Substitutions in a nanobody against Cro protein

A tyrosine on a helix of the target, Cro protein, meets all three binding loops of our starting nanobody. Nearby lie a patch of hydrophobic side chains and several charged residues.

The target sequence is: MSYGLEWQPQGVRNTLATNNIETVAELARFLGVGSSTVYDAFDRNWAGRATPTLIDAMCQKFGIPMSQIVVEPMTKARPKQIRARRAVTVV

The starting nanobody is: QVQLVESGGGLVQSGDSLRLSCTASGRTSDIDIMGWYRQAPGKRRELVADIRDDGKPKYADSVKGRFTISRDNTKDTVYLQMNSLKPEDTAVYYCNAENVLPEVDYWGKGTQVTVSS

Folding the sequences together gives this model.
Amino acid sequence: MSYGLEWQPQGVRNTLATNNIETVAELARFLGVGSSTVYDAFDRNWAGRATPTLIDAMCQKFGIPMSQIVVEPMTKARPKQIRARRAVTVV
Amino acid sequence: QVQLVESGGGLVQSGDSLRLSCTASGRTSDIDIMGWYRQAPGKRRELVADIRDDGKPKYADSVKGRFTISRDNTKDTVYLQMNSLKPEDTAVYYCNAENVLPEVDYWGKGTQVTVSS
């Protein structure tokens, strides 16, 4: 079992929608972090990792518990070395 | 809903240049990432280049040094300058606009680029 945290995508989406945040620039400004930090965390297939710094900023600024935006270790569906999601639909 | 309109494709000879343009219109004024993908017959669609709203570009290895991506956020337009074109650059080039949060992708209809030897 890996000890790394992964995003809970629907929790993150709901938090951003509730706070009317629609872009990387808006989120970065709201959290007081660099745009690269936001881009690295939330790539199109959620393969980015939830870092302690970013989790702390989100919990602090949105006033939410960590469990709303990250997956608890016991609920992980996959080993960390397997990336099953596809981010791009071929047309 | 964002609509993407490409222009600038065509038939050229090896060594020539082309410039592709793509303008976004619709209800979204801010777009995180704009860029270009291409698909040759029988091949997977592949990233050519994209550029973040802060101006940071990313290129496929096969086009580095030959292609340059740029973006004008005031016009919601992305450009791809394609220099030193090769026959292997022949493909349909698709404009892409993406927001990371929420995850939204928009695709143009594509423009054909054909490079004859």

That tyrosine is Tyr39, with numbering running sequentially along each chain and following no antibody scheme. Every structure and outcome here reflects how a predictive model sees the interface, and none comes from the laboratory. Each mutant is made from the best design so far, its parent, and compared with it. Substitutions are always in the nanobody.

1. What happens when Arg52Phe and Pro102Tyr add aromatic rings to two loops? Arg52, in CDR2, hydrogen-bonds to target Ser36 and lies against Tyr39, while Pro102, in CDR3, rests on target Glu22. The mutant ranks lower, and the parent stays. The model cannot place it reliably, and the blame cannot be divided between the substitutions.

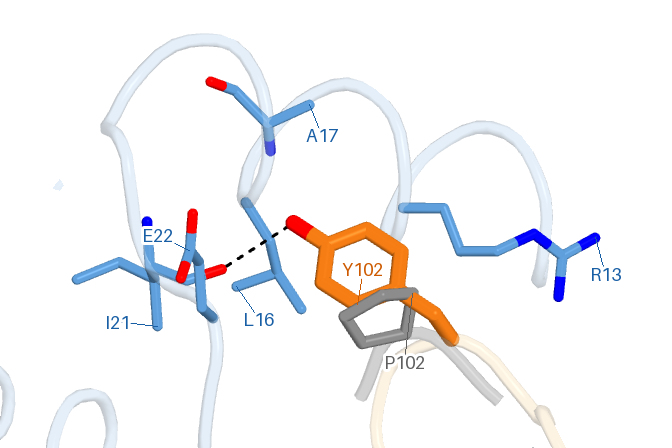
Pro102Tyr is shown near target Arg13, Ile21 and Glu22, with the old side chain gray, the new one orange and target residues blue. These views use one predicted model apiece and draw its polar contacts as dashes; the text goes by what most predictions agree on, which may be fewer bonds.

2. Can Arg52His alone stand in for the arginine at target Ser36 and Tyr39? Predicted binding is greatly reduced. No dependable arrangement emerges, but histidine is shorter and mostly uncharged, so it may fail to reach the serine.

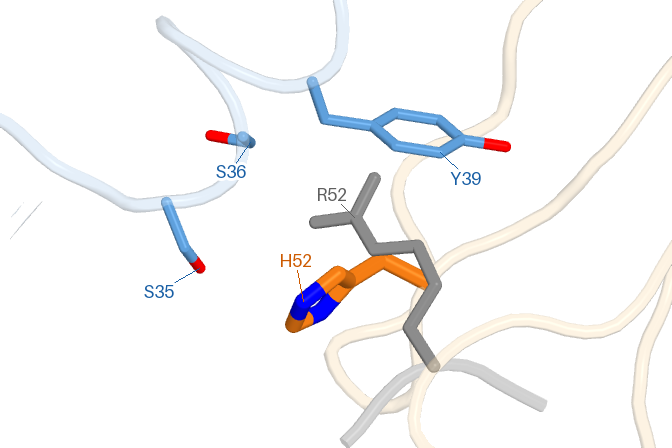
Arg52His is shown with target Ser35, Ser36 and Tyr39.

3. What about the small polar pair Arg52Asn and Val100Thr? Besides the arginine at target Ser36, this replaces a CDR3 valine nestled among target Val24, Tyr39 and Phe42. The mutant ranks far lower. Its contacts are uncertain. Threonine keeps valine's shape but would put a hydroxyl in hydrophobic surroundings, although losing the arginine could be explanation enough.

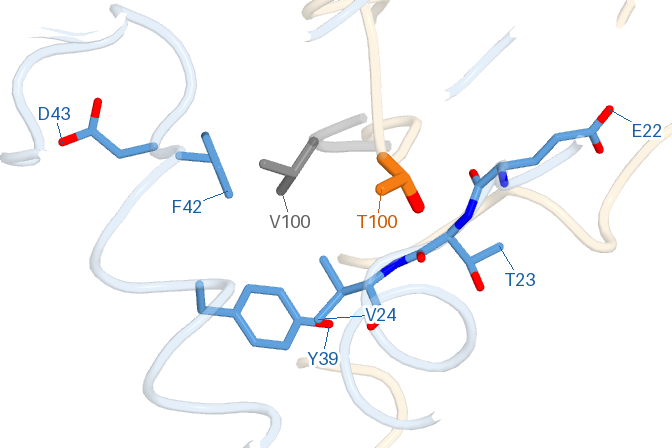
Val100Thr is laid onto the parent's pose beside target Val24, Tyr39 and Phe42.

4. Suppose Arg52Gly removes the side chain at target Ser36 and Tyr39, while Pro102Ile replaces the ring against target Glu22: what follows? Predicted binding is reduced. Gly52 only grazes Tyr39, and Ile102 only grazes Glu22, though the nanobody's Leu101 gains contact with target Glu22, Thr23 and Val24. That packing apparently cannot repay the loss of the arginine's contacts.

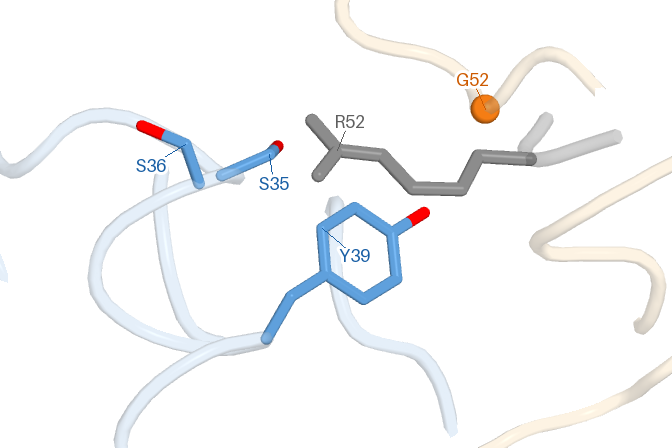
Arg52Gly appears beside target Ser35, Ser36 and Tyr39.

5. Does Val100Tyr suit the spot where valine meets target Val24, Tyr39 and Phe42? The substitution is predicted to destabilize the complex. With no trustworthy structure, we can only infer that a large ring with a polar tip fits this space poorly.

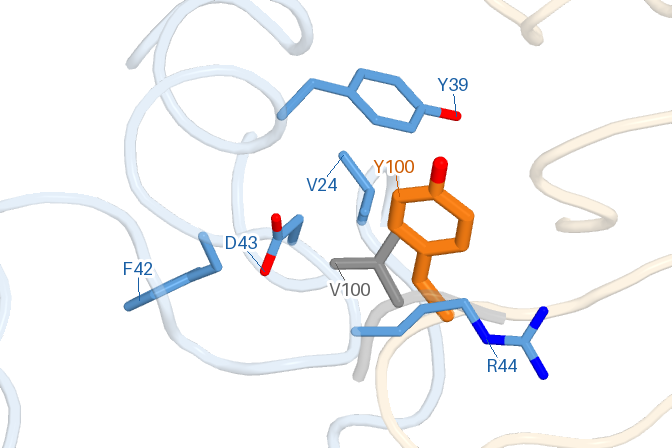
Val100Tyr is shown among target Val24, Tyr39, Phe42 and Asp43.

6. How does Arg52Gly fare by itself, again removing the side chain at target Ser36 and Tyr39? It ranks far lower. The model finds no convincing placement. Since the loss is milder when Pro102Ile accompanies it, the isoleucine may offer some compensation.

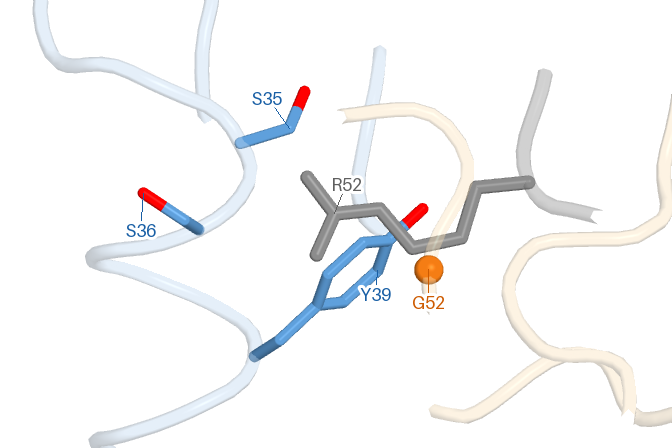
Arg52Gly is drawn with target Ser35, Ser36 and Tyr39.

7. In CDR1, what does Asp32Asn do? Asp32 hydrogen-bonds to the backbone of target Val24, touches Val24 and Tyr39, and bonds to Tyr39 through its own backbone. Predicted binding is sharply reduced. The new contacts are unresolved, but asparagine is nearly the same size, so the carboxylate probably matters, perhaps as a stronger acceptor for the backbone NH.

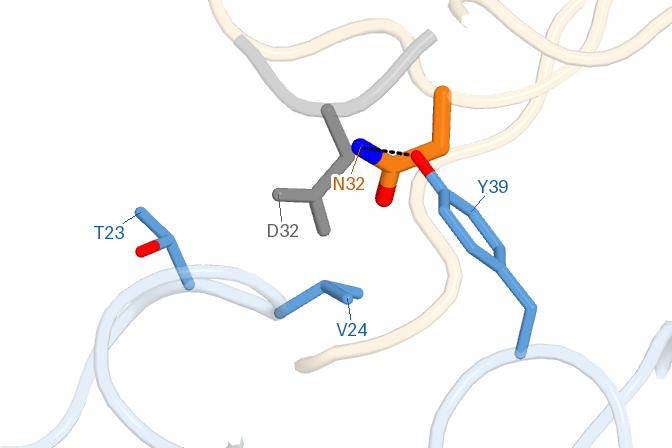
Asp32Asn is shown with target Thr23, Val24 and Tyr39.

8. Would Asp32Tyr serve, setting a ring where the aspartate meets target Val24 and Tyr39? It is predicted to destabilize the complex severely. No clear binding geometry results. Tyrosine presumably cannot reproduce the short, charged approach to the target backbone.

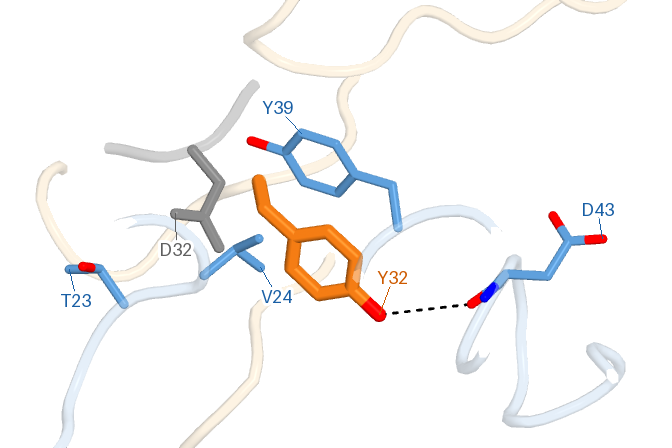
Asp32Tyr is drawn near target Thr23, Val24, Tyr39 and Asp43.

9. What if Arg52Gly comes with Glu98Pro? The arginine engages target Ser36 and Tyr39, and Glu98, in CDR3, forms a salt bridge with target Arg44. This mutant ranks far below the parent. Its placement is doubtful, and because Arg52Gly alone costs a great deal, we learn little about the proline.

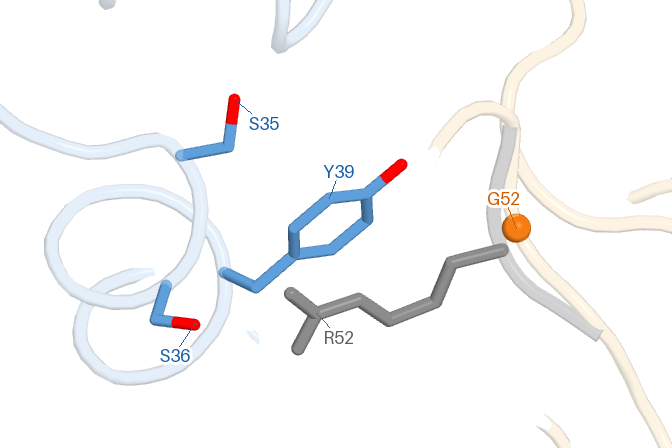
Arg52Gly is overlaid on the parent's pose near target Ser35, Ser36 and Tyr39.

10. How do Asp32His and Leu101Gly behave together? Asp32 holds the backbone of target Val24, while Leu101, in CDR3, sits against target Leu16, Phe42 and Trp46. Predicted binding is reduced by a wide margin. There is no reliable structure to inspect, and losing either the carboxylate or the hydrophobic side chain could be responsible.

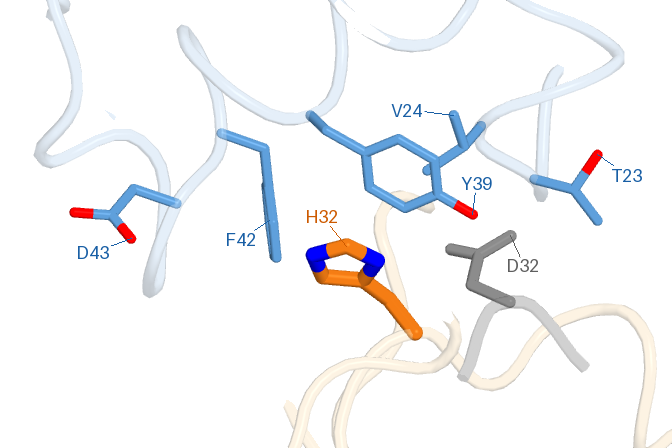
Asp32His appears with target Thr23, Val24, Tyr39 and Phe42.

11. Asn99, in CDR3, hydrogen-bonds to the backbone of target Glu22, so what should we expect from the positive charge of Asn99Arg? The mutant ranks lower. The model leaves its contacts unsettled. A backbone bond depends on distance and direction, and arginine may be too long to keep it, whatever the attraction to glutamate.

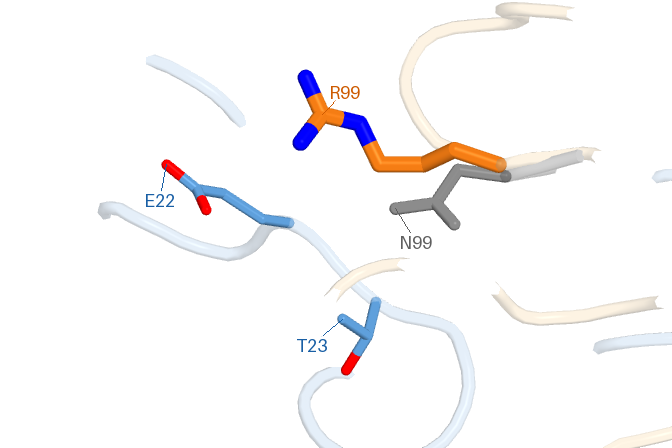
Asn99Arg is shown beside target Glu22 and Thr23.

12. Could hydrophobic contact from Asp32Val replace the aspartate's hold on target Val24 and Tyr39? The substitution is predicted to destabilize the complex greatly. Its geometry is uncertain, but valine's side chain cannot accept a hydrogen bond, which again points to the carboxylate.

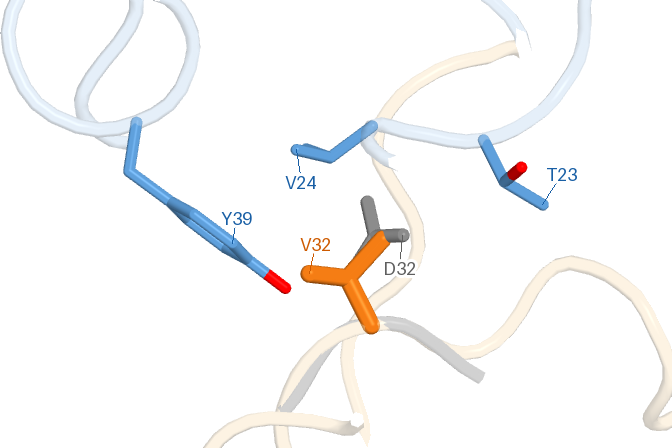
Asp32Val is placed on the parent's pose by target Thr23, Val24 and Tyr39.

13. What does Leu101Phe do where leucine meets target Leu16, Phe42 and Trp46? Predicted binding is essentially unchanged, and the starting design remains the parent. The ring keeps Leu16 and Phe42, leaves Trp46, and reaches target Thr23, Val24, Leu27 and Val38. Meanwhile, the nanobody's Asn99 and Pro102 lose their contacts with target Glu22, and Val100 loses target Tyr39. Gains and losses seem to cancel.

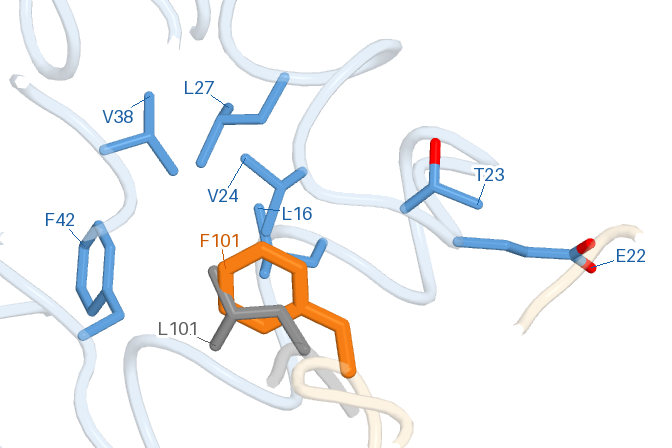
Leu101Phe is shown among target Leu16, Val24, Leu27, Val38 and Phe42.

14. What happens when Glu98Arg and Glu103Gln change the charge of CDR3? Glu98 pairs with target Arg44, while Glu103 forms a salt bridge with target Arg13 and both touches and hydrogen-bonds to Trp46. Predicted binding is improved, and this mutant becomes the parent. Arg98 now bridges to target Asp43, despite the like charge of Arg44 nearby, and Gln103 lies against target Asn45 and Trp46. Leu101 trades target Trp46 for Thr23 and Leu27, while Asn99 and Pro102 lose their hold on target Glu22. The new bridge or the shifted packing may explain the gain, but neither substitution is tested alone.

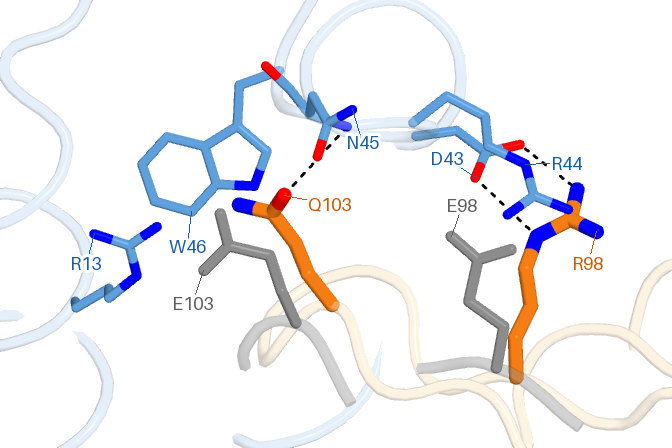
Glu98Arg and Glu103Gln are drawn with target Arg13, Asp43, Arg44, Asn45 and Trp46.

15. In this parent, Asp30 of CDR1 sits near another negative charge, target Glu22, so what does Asp30Asn bring? The mutant ranks about level and is not kept. Asn30 touches Glu22 and hydrogen-bonds to it. That looks favorable, so the contacts do not explain the flat result.

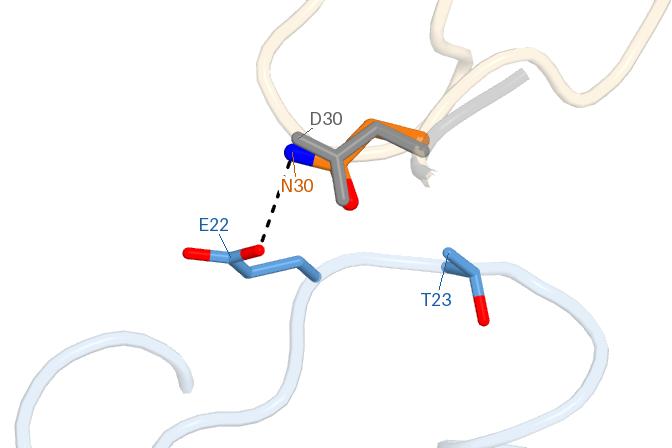
Asp30Asn appears beside target Glu22 and Thr23.

16. How about enlarging both CDR1 aspartates with Asp30Tyr and Asp32Glu? The first lies near target Glu22, and the second bonds to target Val24 and Tyr39. The pair is predicted to destabilize the complex. Tyr30 touches and hydrogen-bonds to Glu22. Glu32 contacts target Thr23, Val24 and Tyr39 and keeps the bond to Val24, but lacks the backbone bond to Tyr39. Its extra length may displace the loop, though the tyrosine could also be at fault.

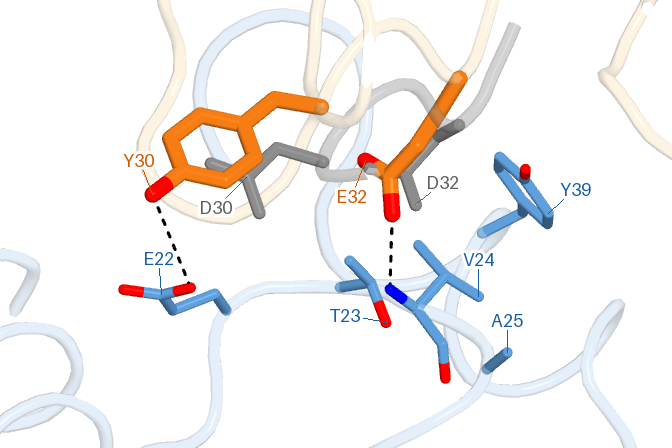
Asp30Tyr and Asp32Glu are shown with target Glu22, Thr23, Val24 and Tyr39.

17. What comes of Asp53Glu with Gln103Pro? Asp53, in CDR2, hydrogen-bonds to target Tyr39, and Gln103 lies against target Asn45 and Trp46. Predicted binding is about the same, so the parent stays. Glu53 merely brushes target Ala25 and Tyr39, Pro103 keeps Trp46, and Leu101 adds target Val24 and Trp46. The added packing may offset the lost hydrogen bond.

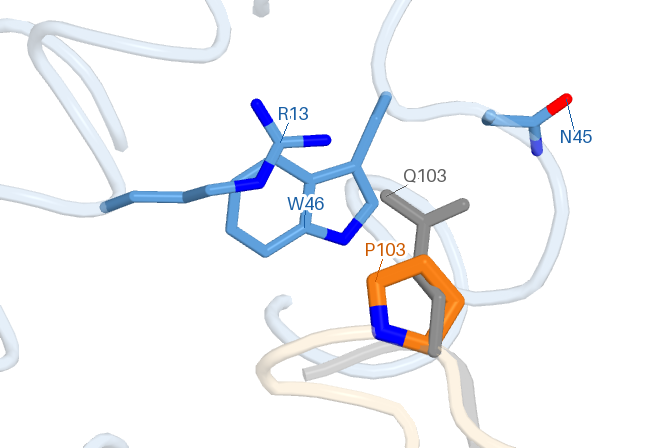
Gln103Pro is drawn near target Arg13, Asn45 and Trp46.

18. Does Ile33Val, trimming a CDR1 side chain that leans on target Tyr39, make a difference? The mutant ranks alongside the parent and is not carried forward. Val33 still meets Tyr39, while Leu101 gains target Trp46 and Gln103 loses target Asn45. Isoleucine's extra carbon appears dispensable.

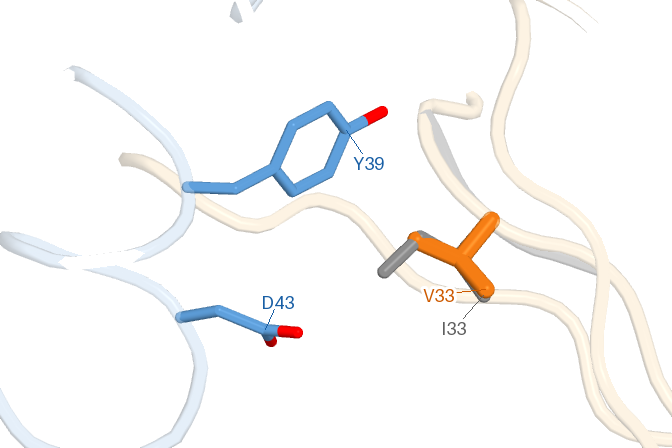
Ile33Val is shown with target Tyr39 and Asp43.

19. What does Pro102Leu do, given that the proline now only skims target Glu22? It is predicted to stabilize the complex, and the substitution is kept. Leucine hardly meets Glu22 either, but Asn99 regains its bond to that residue's backbone and Leu101 adds target Val24, while Gln103 loses target Asn45. The benefit is probably indirect: without proline's rigid ring, the loop may seat its neighbors better. That would also fit the apparent compensation from Pro102Ile.

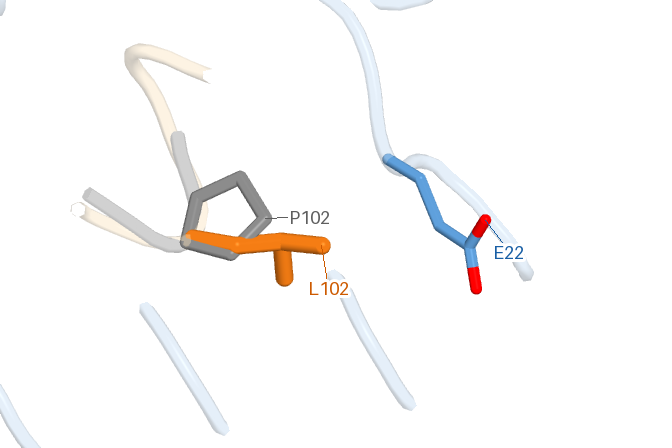
Pro102Leu is drawn beside target Glu22.

The best design overall carries Glu98Arg, Pro102Leu and Glu103Gln. It ranks far higher than the start, although the model is only moderately confident of its interface.

Its sequence is: QVQLVESGGGLVQSGDSLRLSCTASGRTSDIDIMGWYRQAPGKRRELVADIRDDGKPKYADSVKGRFTISRDNTKDTVYLQMNSLKPEDTAVYYCNARNVLLQVDYWGKGTQVTVSS

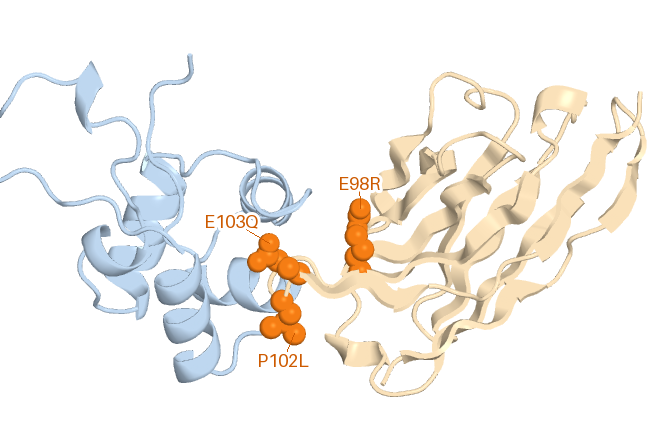
The whole final complex shows the target in pale blue and the nanobody in pale orange, with the side chains changed by Glu98Arg, Pro102Leu and Glu103Gln as orange spheres.

So what does this target want from a binder? The predictions favor surrounding its Tyr39, with an aspartate at nanobody position 32 that also bonds to the target Val24 backbone, and an arginine at 52 that reaches target Ser36. In CDR3 they favor asparagine at 99 for the target Glu22 backbone, a compact hydrophobic residue at 100, and leucine or phenylalanine at 101 against target Leu16 and Phe42. They prefer leucine to proline at 102. They also prefer Arg98 and Gln103, taken together, to the original glutamates: in the final model, Arg98 pairs with target Asp43, Gln103 hydrogen-bonds to target Arg13 and touches Trp46, and the nanobody's Asp50 pairs with target Arg44.

Modest changes at nanobody positions 30 and 33 appear neutral. The predictions argue against replacing Asp32 or Arg52, since every mutant that does so ranks lower, and against putting tyrosine at 100 or arginine at 99.